Side-chain substitutions in a minibinder against Rhodococcus immunity protein 50

The surface covered by the binder consisted of two β-strands and their adjoining loops on immunity protein 50 of a Rhodococcus polymorphic toxin system. All structures and binding outcomes described here were predicted by computation, and none was measured in an experiment.

Target sequence: MSWIEFLQDARSVRAIYGDVIPNLSEVEVHEIRFDTRGSSVILRLDLADYPLNPPPKWVEQQANTVQIELHFSEVRGVELSGWGTERRASLHVDEAPGSGYEVACIGASRLKMVARWIAIRKISAHQSAGLGGGVA

Starting minibinder, 89 residues: SKREEYLAELAEDFRKLLKENGFEVDDDAPSYVIKFRIPGENPFKIRLKGAPDFSLILRGNTIEITPYNPTKEEFEKFAEDLVKALKSN

In the starting model, binder strand 2 formed backbone hydrogen bonds with the target around L80, while binder strand 3 paired with target I32, F34 and T36. Nearby, the target presented the aromatic W83 and the charged E31, R33, R37 and E79. Each step applied one or more substitutions to the best design so far, called the parent. Substitutions always refer to the binder.

Step 1 combined R47Q, D53M and R59E. R47 and R59 had formed salt bridges with target E79 and E31, respectively, and D53 had rested against target R37. The variant was far inferior by the score and was discarded. No reliable binding arrangement was predicted. Removing both arginines from their acidic partners may have been responsible, although the substitutions were not separated.

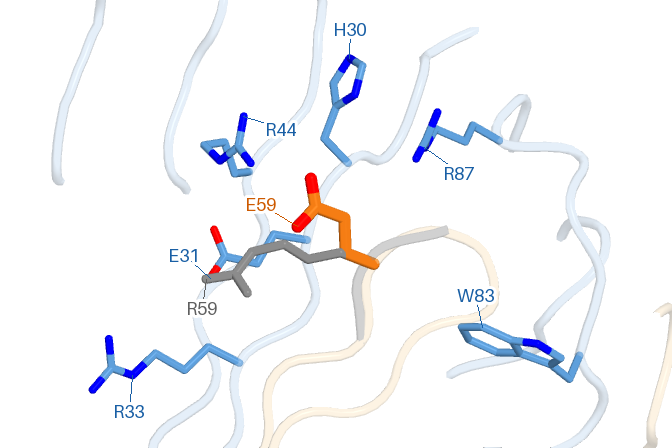
Binder R59E near target E31, R33 and R44, with the old side chain in gray, the new one in orange and target residues in blue. Only one of the repeated predictions is pictured each time, with dashes for its possible hydrogen bonds; the text counts only contacts that most of the models share.

Step 2 made F44L and F54L. F44 had lain against target G82 and W83, and F54 had hydrogen-bonded to target T36 through its backbone. By the score, this design was far superior, and it became the parent. Both leucines kept the backbone bonds at their positions. L54 gained packing against T36, while L44 gave up the packing of the old ring. Smaller side chains perhaps fitted better beside the paired backbones, but neither could be credited alone.

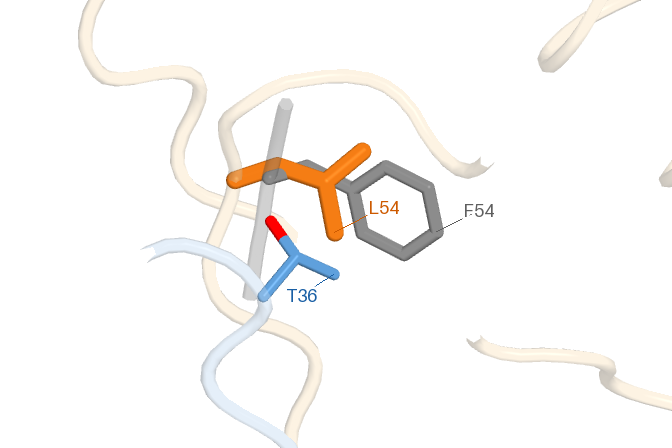
Binder F54L beside target T36.

In step 3, G40A changed a glycine that had grazed target W83 and G84, and I46M changed a residue that packed and hydrogen-bonded with target L80. The score was essentially unchanged, so the parent stayed. A40 added a backbone bond to target T85, and M46 preserved the L80 contacts, suggesting that another nonpolar side chain could serve there.

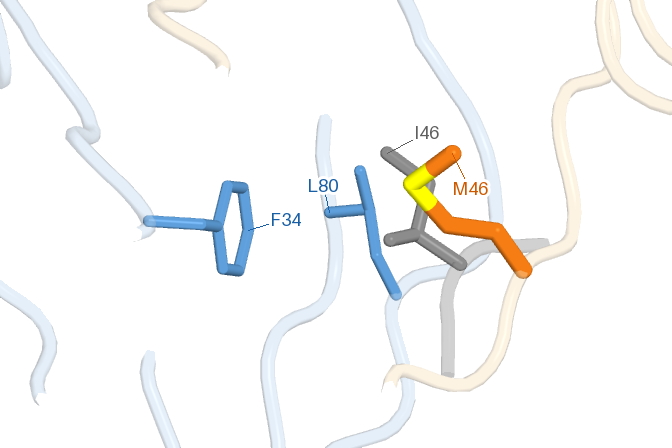
Binder I46M with target F34 and L80.

Step 4 paired I46Y with R47H. I46 had engaged target L80, whereas R47 only brushed target V78 and E79 in this parent. The pair proved far inferior by the score and was dropped. H47 lay against E79, but Y46 lost the backbone bond to L80 and scarcely reached it. Disturbed strand pairing was a plausible cause.

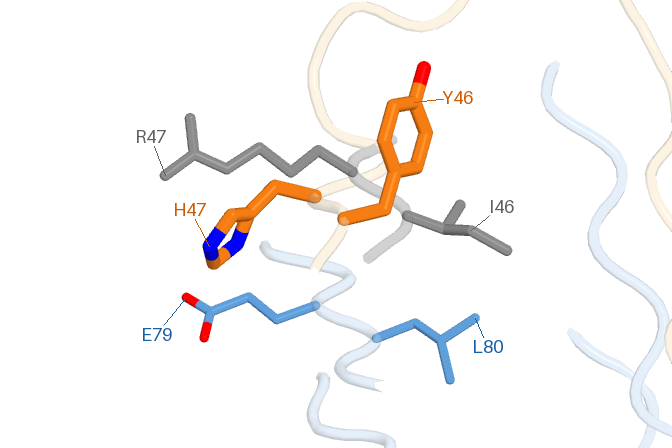
Binder I46Y and R47H near target E79 and L80, with the old binder superimposed on the new pose.

Step 5 introduced G40E, S55E and N61R. All three original residues had made only glancing contact with the target: G40 with W83 and G84, S55 with R33 and F34, and N61 with W83 and T85. The result was superior by the score, and all three were carried forward. E40 and R61 now touched target T85, and E55 formed a salt bridge with R33 despite the nearby negative charge of target D35. The longer side chains probably helped by reaching underused surface.

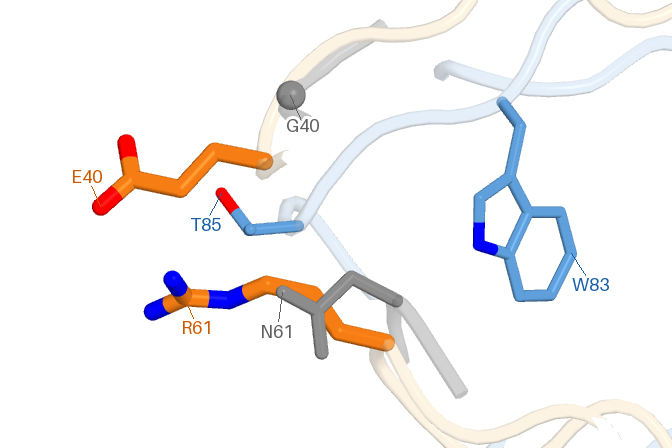
Binder G40E and N61R with target W83 and T85.

Step 6 made L82F in binder helix 2, where the leucine had no persistent contact with the target. This variant was superior by the score and replaced the parent. F82 had no persistent target contact either, so the interface contacts did not explain the gain. An effect on the binder's own packing was one possibility.

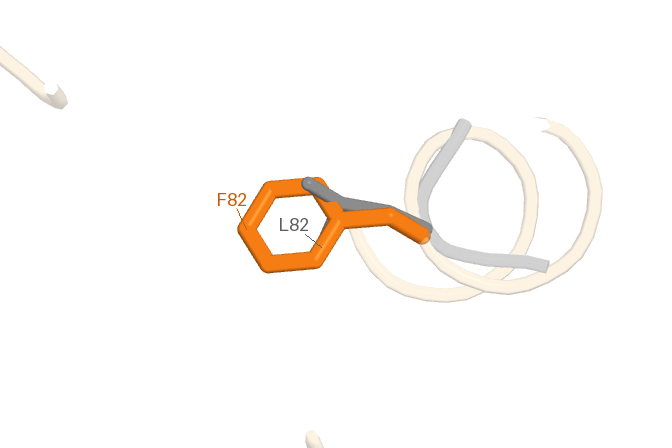
Binder L82F, with no target residue near enough to be drawn.

Step 7 joined I46K to I57H. I46 had packed against target L80, and I57 against target E31 and R33. The design was far inferior by the score and was not kept. H57 hydrogen-bonded to E31 and still touched R33, while K46 retained its backbone bond but lost the packing on L80. A charge beside that nonpolar residue was a likely liability, though the histidine may have contributed.

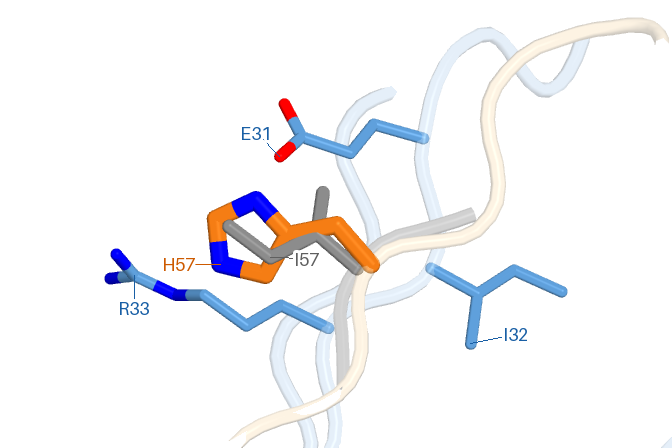
Binder I57H with target E31, I32 and R33.

In step 8, Y68E replaced a loop tyrosine that had lain against target R37. The score placed the variant as far inferior, and the tyrosine stayed. E68 made a salt bridge with R37, but binder N42 lost its backbone bond to target W83, and packing on target T36 and T85 was reduced. An aromatic ring offers arginine a broad surface, for which a charge pair was apparently a poor exchange here.

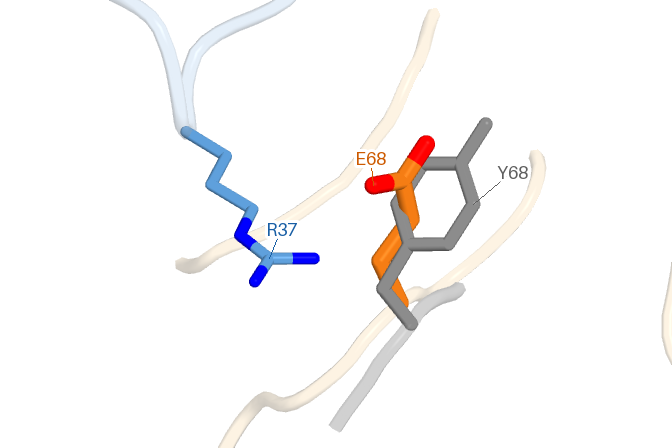
Binder Y68E beside target R37.

Step 9 tested L48Y and L56F. Both leucines had touched target F34, and L48 had also contacted target V78. The variant was inferior by the score and was set aside. The rings preserved those contacts and Y48 reached target T36, but binder L54 no longer packed there. The extra bulk may have crowded this region.

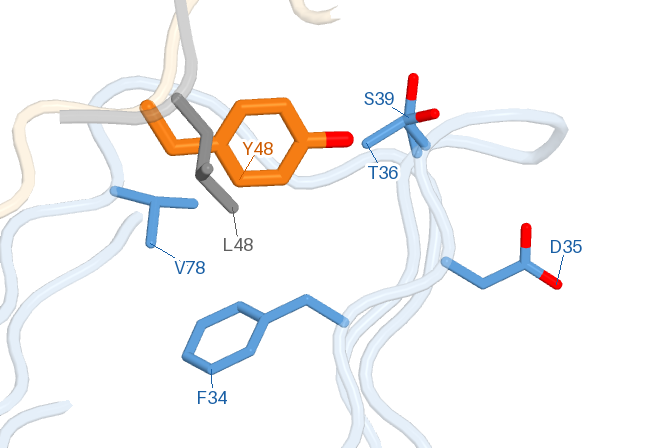
Binder L48Y among target F34, T36 and V78.

Step 10 made L54S, at a leucine that both packed against target T36 and hydrogen-bonded to it. Far inferior by the score, the serine variant was rejected. The backbone bonds to T36 survived, but the packing did not, and contacts with target W83 and T85 were lost elsewhere. The nonpolar side chain seemed to help seat the strand in a way that backbone bonds alone could not.

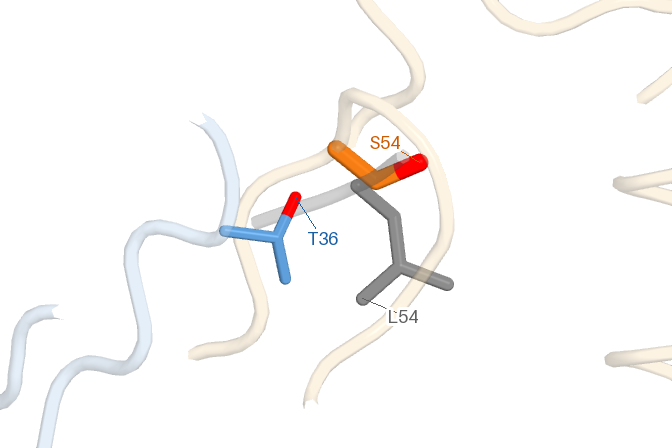
Binder L54S beside target T36.

In step 11, E41I altered a loop residue that had only skimmed target W83 and G84. The score was about level, and the parent was retained. I41 made the same faint contacts, which probably explained why exchanging a charged side chain for a nonpolar one mattered so little.

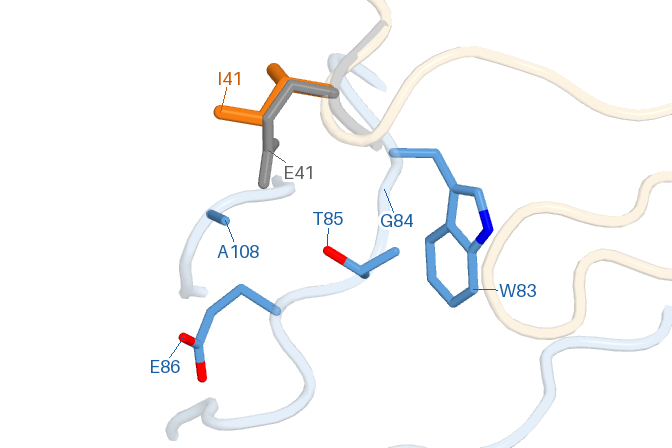
Binder E41I near target W83, G84 and T85.

Step 12 introduced L58Y. The leucine had sat against target F34 and W83, with its backbone bonded to target I32. This design was far inferior by the score and was abandoned. Y58 kept the backbone bond but packed against target I32 and L80 instead, and the bond from binder N42 to W83 disappeared. The hydrophobic site appeared ill suited to a larger side chain with a polar tip.

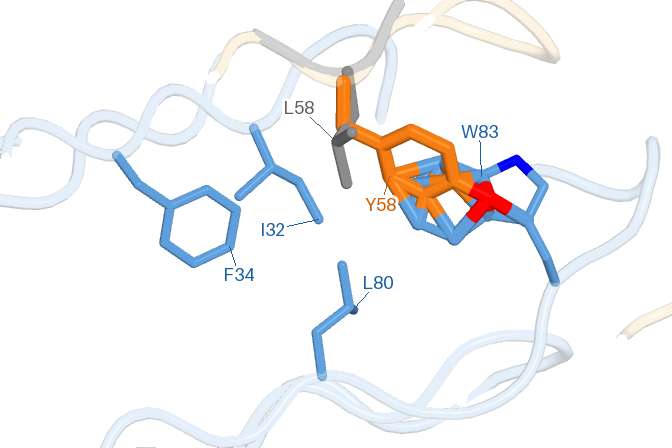
Binder L58Y among target I32, F34, L80 and W83.

Step 13 combined R47Y, L56I and L58E. R47 had formed a salt bridge with target E79, both leucines had touched target F34, and L58 had also met target W83. By the score the combination was far inferior, leaving the parent in place. Y47 lost the salt bridge, while I56 kept its contacts. E58 paired with target R87 but lay among target I32, L80 and W83, and backbone bonds to target W83 and V78 were lost. Placing a carboxylate in such nonpolar surroundings was probably costly, although its effect was not isolated.

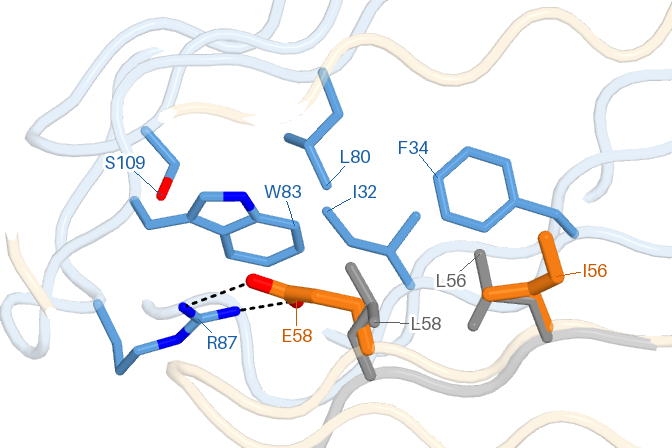
Binder L58E and L56I with target I32, F34, L80, W83 and R87.

In step 14, E55W replaced the glutamate that bridged to target R33 and lay near target D35. The two designs were comparable by the score, and the glutamate was kept. W55 spread across both R33 and D35. Added packing and relief of charge repulsion may have offset the missing salt bridge.

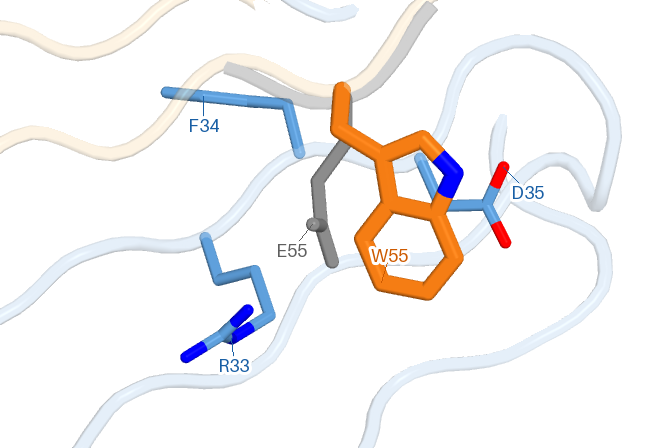
Binder E55W with target R33, F34 and D35.

Step 15 made I46F, at the isoleucine that packed and hydrogen-bonded with target L80. The score hardly moved, and the parent remained. F46 held the backbone bond and shifted its packing to target F34. The position thus seemed to have room for a ring, suggesting that the result of step 4 owed more to the tyrosine hydroxyl or to R47H than to ring size.

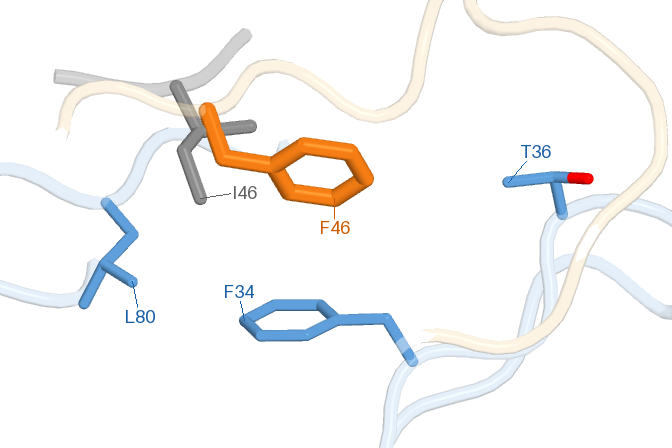
Binder I46F with target F34, T36 and L80.

Step 16 coupled L48I with Y68Q. L48 had packed against target F34 and V78, with a backbone bond to the latter, and Y68 had rested on target R37. The outcome was far inferior by the score, and neither substitution was adopted. I48 kept its packing but lost the bond, Q68 left R37 and barely reached target D35, and hydrogen bonds to target W83 were lost. Either substitution could have loosened the fit.

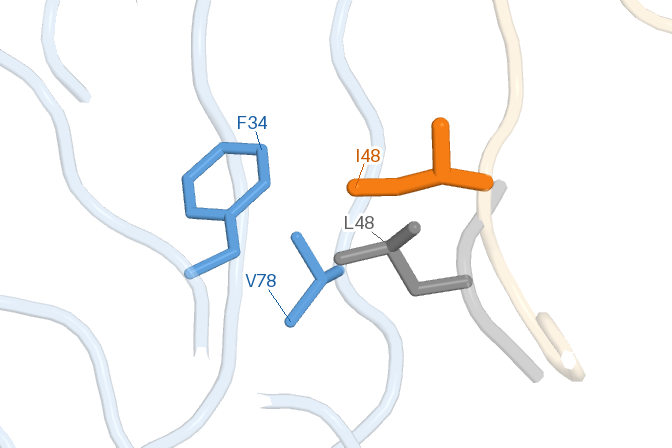
Binder L48I, made alongside Y68Q, with target F34 and V78.

Step 17 paired L48I with Y68E, again replacing the leucine on target F34 and V78 and the tyrosine on target R37. The variant was inferior by the score and was discarded. I48 retained only its F34 contact, while E68 formed a salt bridge with R37 close to the like-charged target D35. The result was consistent with a preference for tyrosine, but the contacts did not establish why the penalty was milder than for Y68E alone.

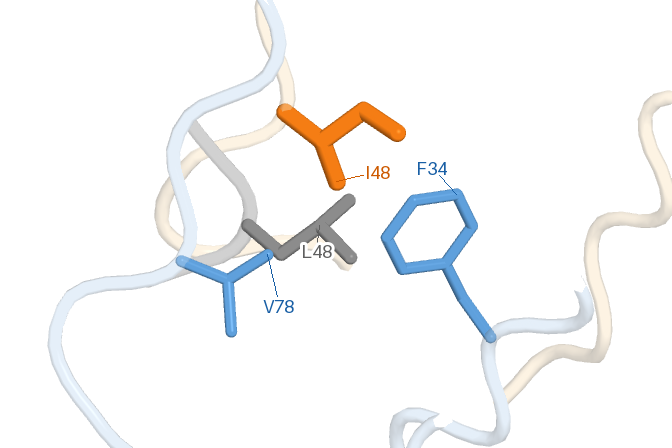
Binder L48I, made alongside Y68E, with target F34 and V78.

Step 18 restored two starting residues through L44F and E55S. L44 had made a backbone bond to target G82, and E55 a salt bridge to target R33. The reversion was inferior by the score and was not retained. F44 added packing against target L80 and W83, whereas S55 lost hold of R33. That loss may have outweighed the new packing, or leucine may simply have fitted better at position 44.

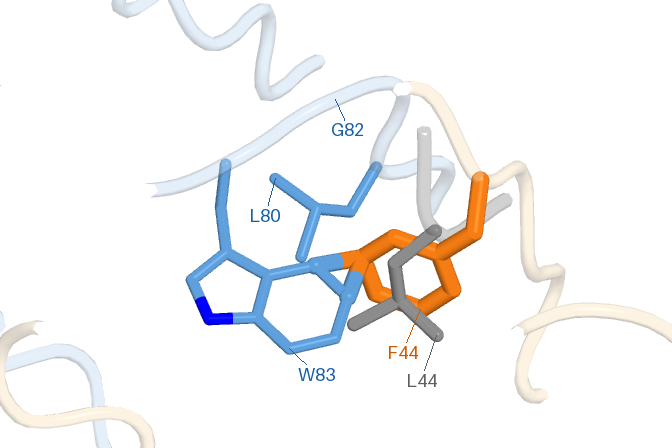
Binder L44F with target L80, G82 and W83.

The best design was therefore the parent established in step 6, carrying G40E, F44L, F54L, S55E, N61R and L82F. It was far superior to the starting design by the score, and its interface was predicted with confidence.

Final sequence: SKREEYLAELAEDFRKLLKENGFEVDDDAPSYVIKFRIPEENPLKIRLKGAPDLELILRGRTIEITPYNPTKEEFEKFAEDFVKALKSN

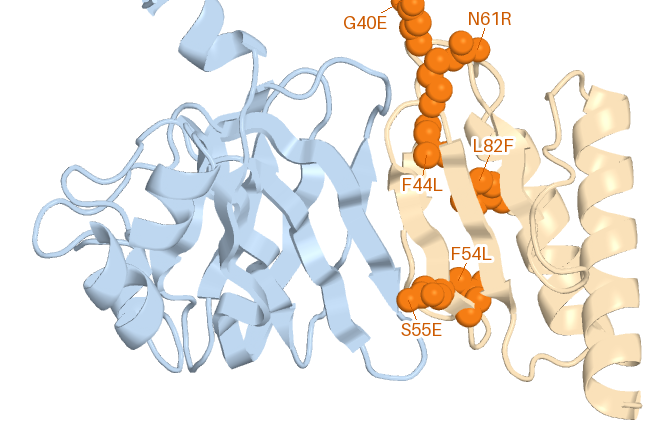
The final complex, with the target in pale blue, the binder in pale orange and side chains that differ from the start as orange spheres.

The predictions favored a binder that paired its backbone with both target segments: binder positions 42, 44, 46 and 48 with target W83, G82, L80 and V78, and binder positions 54, 56 and 58 with target T36, F34 and I32. Along this framework they favored nonpolar side chains of moderate size. Single substitutions supported leucine at 54, against target T36, and at 58, against target F34 and W83. Support for leucine at 44, 48 and 56 came only from combined changes. Position 46 accepted isoleucine, methionine or phenylalanine.

Around this core, predicted binding was best with binder Y68 against target R37 and binder R47 and R59 facing target E79 and E31, although neither arginine was tested alone. Binder position 55 accepted glutamate or tryptophan, both of which reached target R33. Long polar residues at 40 and 61 accompanied a gain, and phenylalanine at 82 helped without steady target contact. The predictions disfavored designs with tyrosine or a charged residue at 46 or 58, serine at 54, or glutamate or glutamine at 68, even when the change supplied a new salt bridge.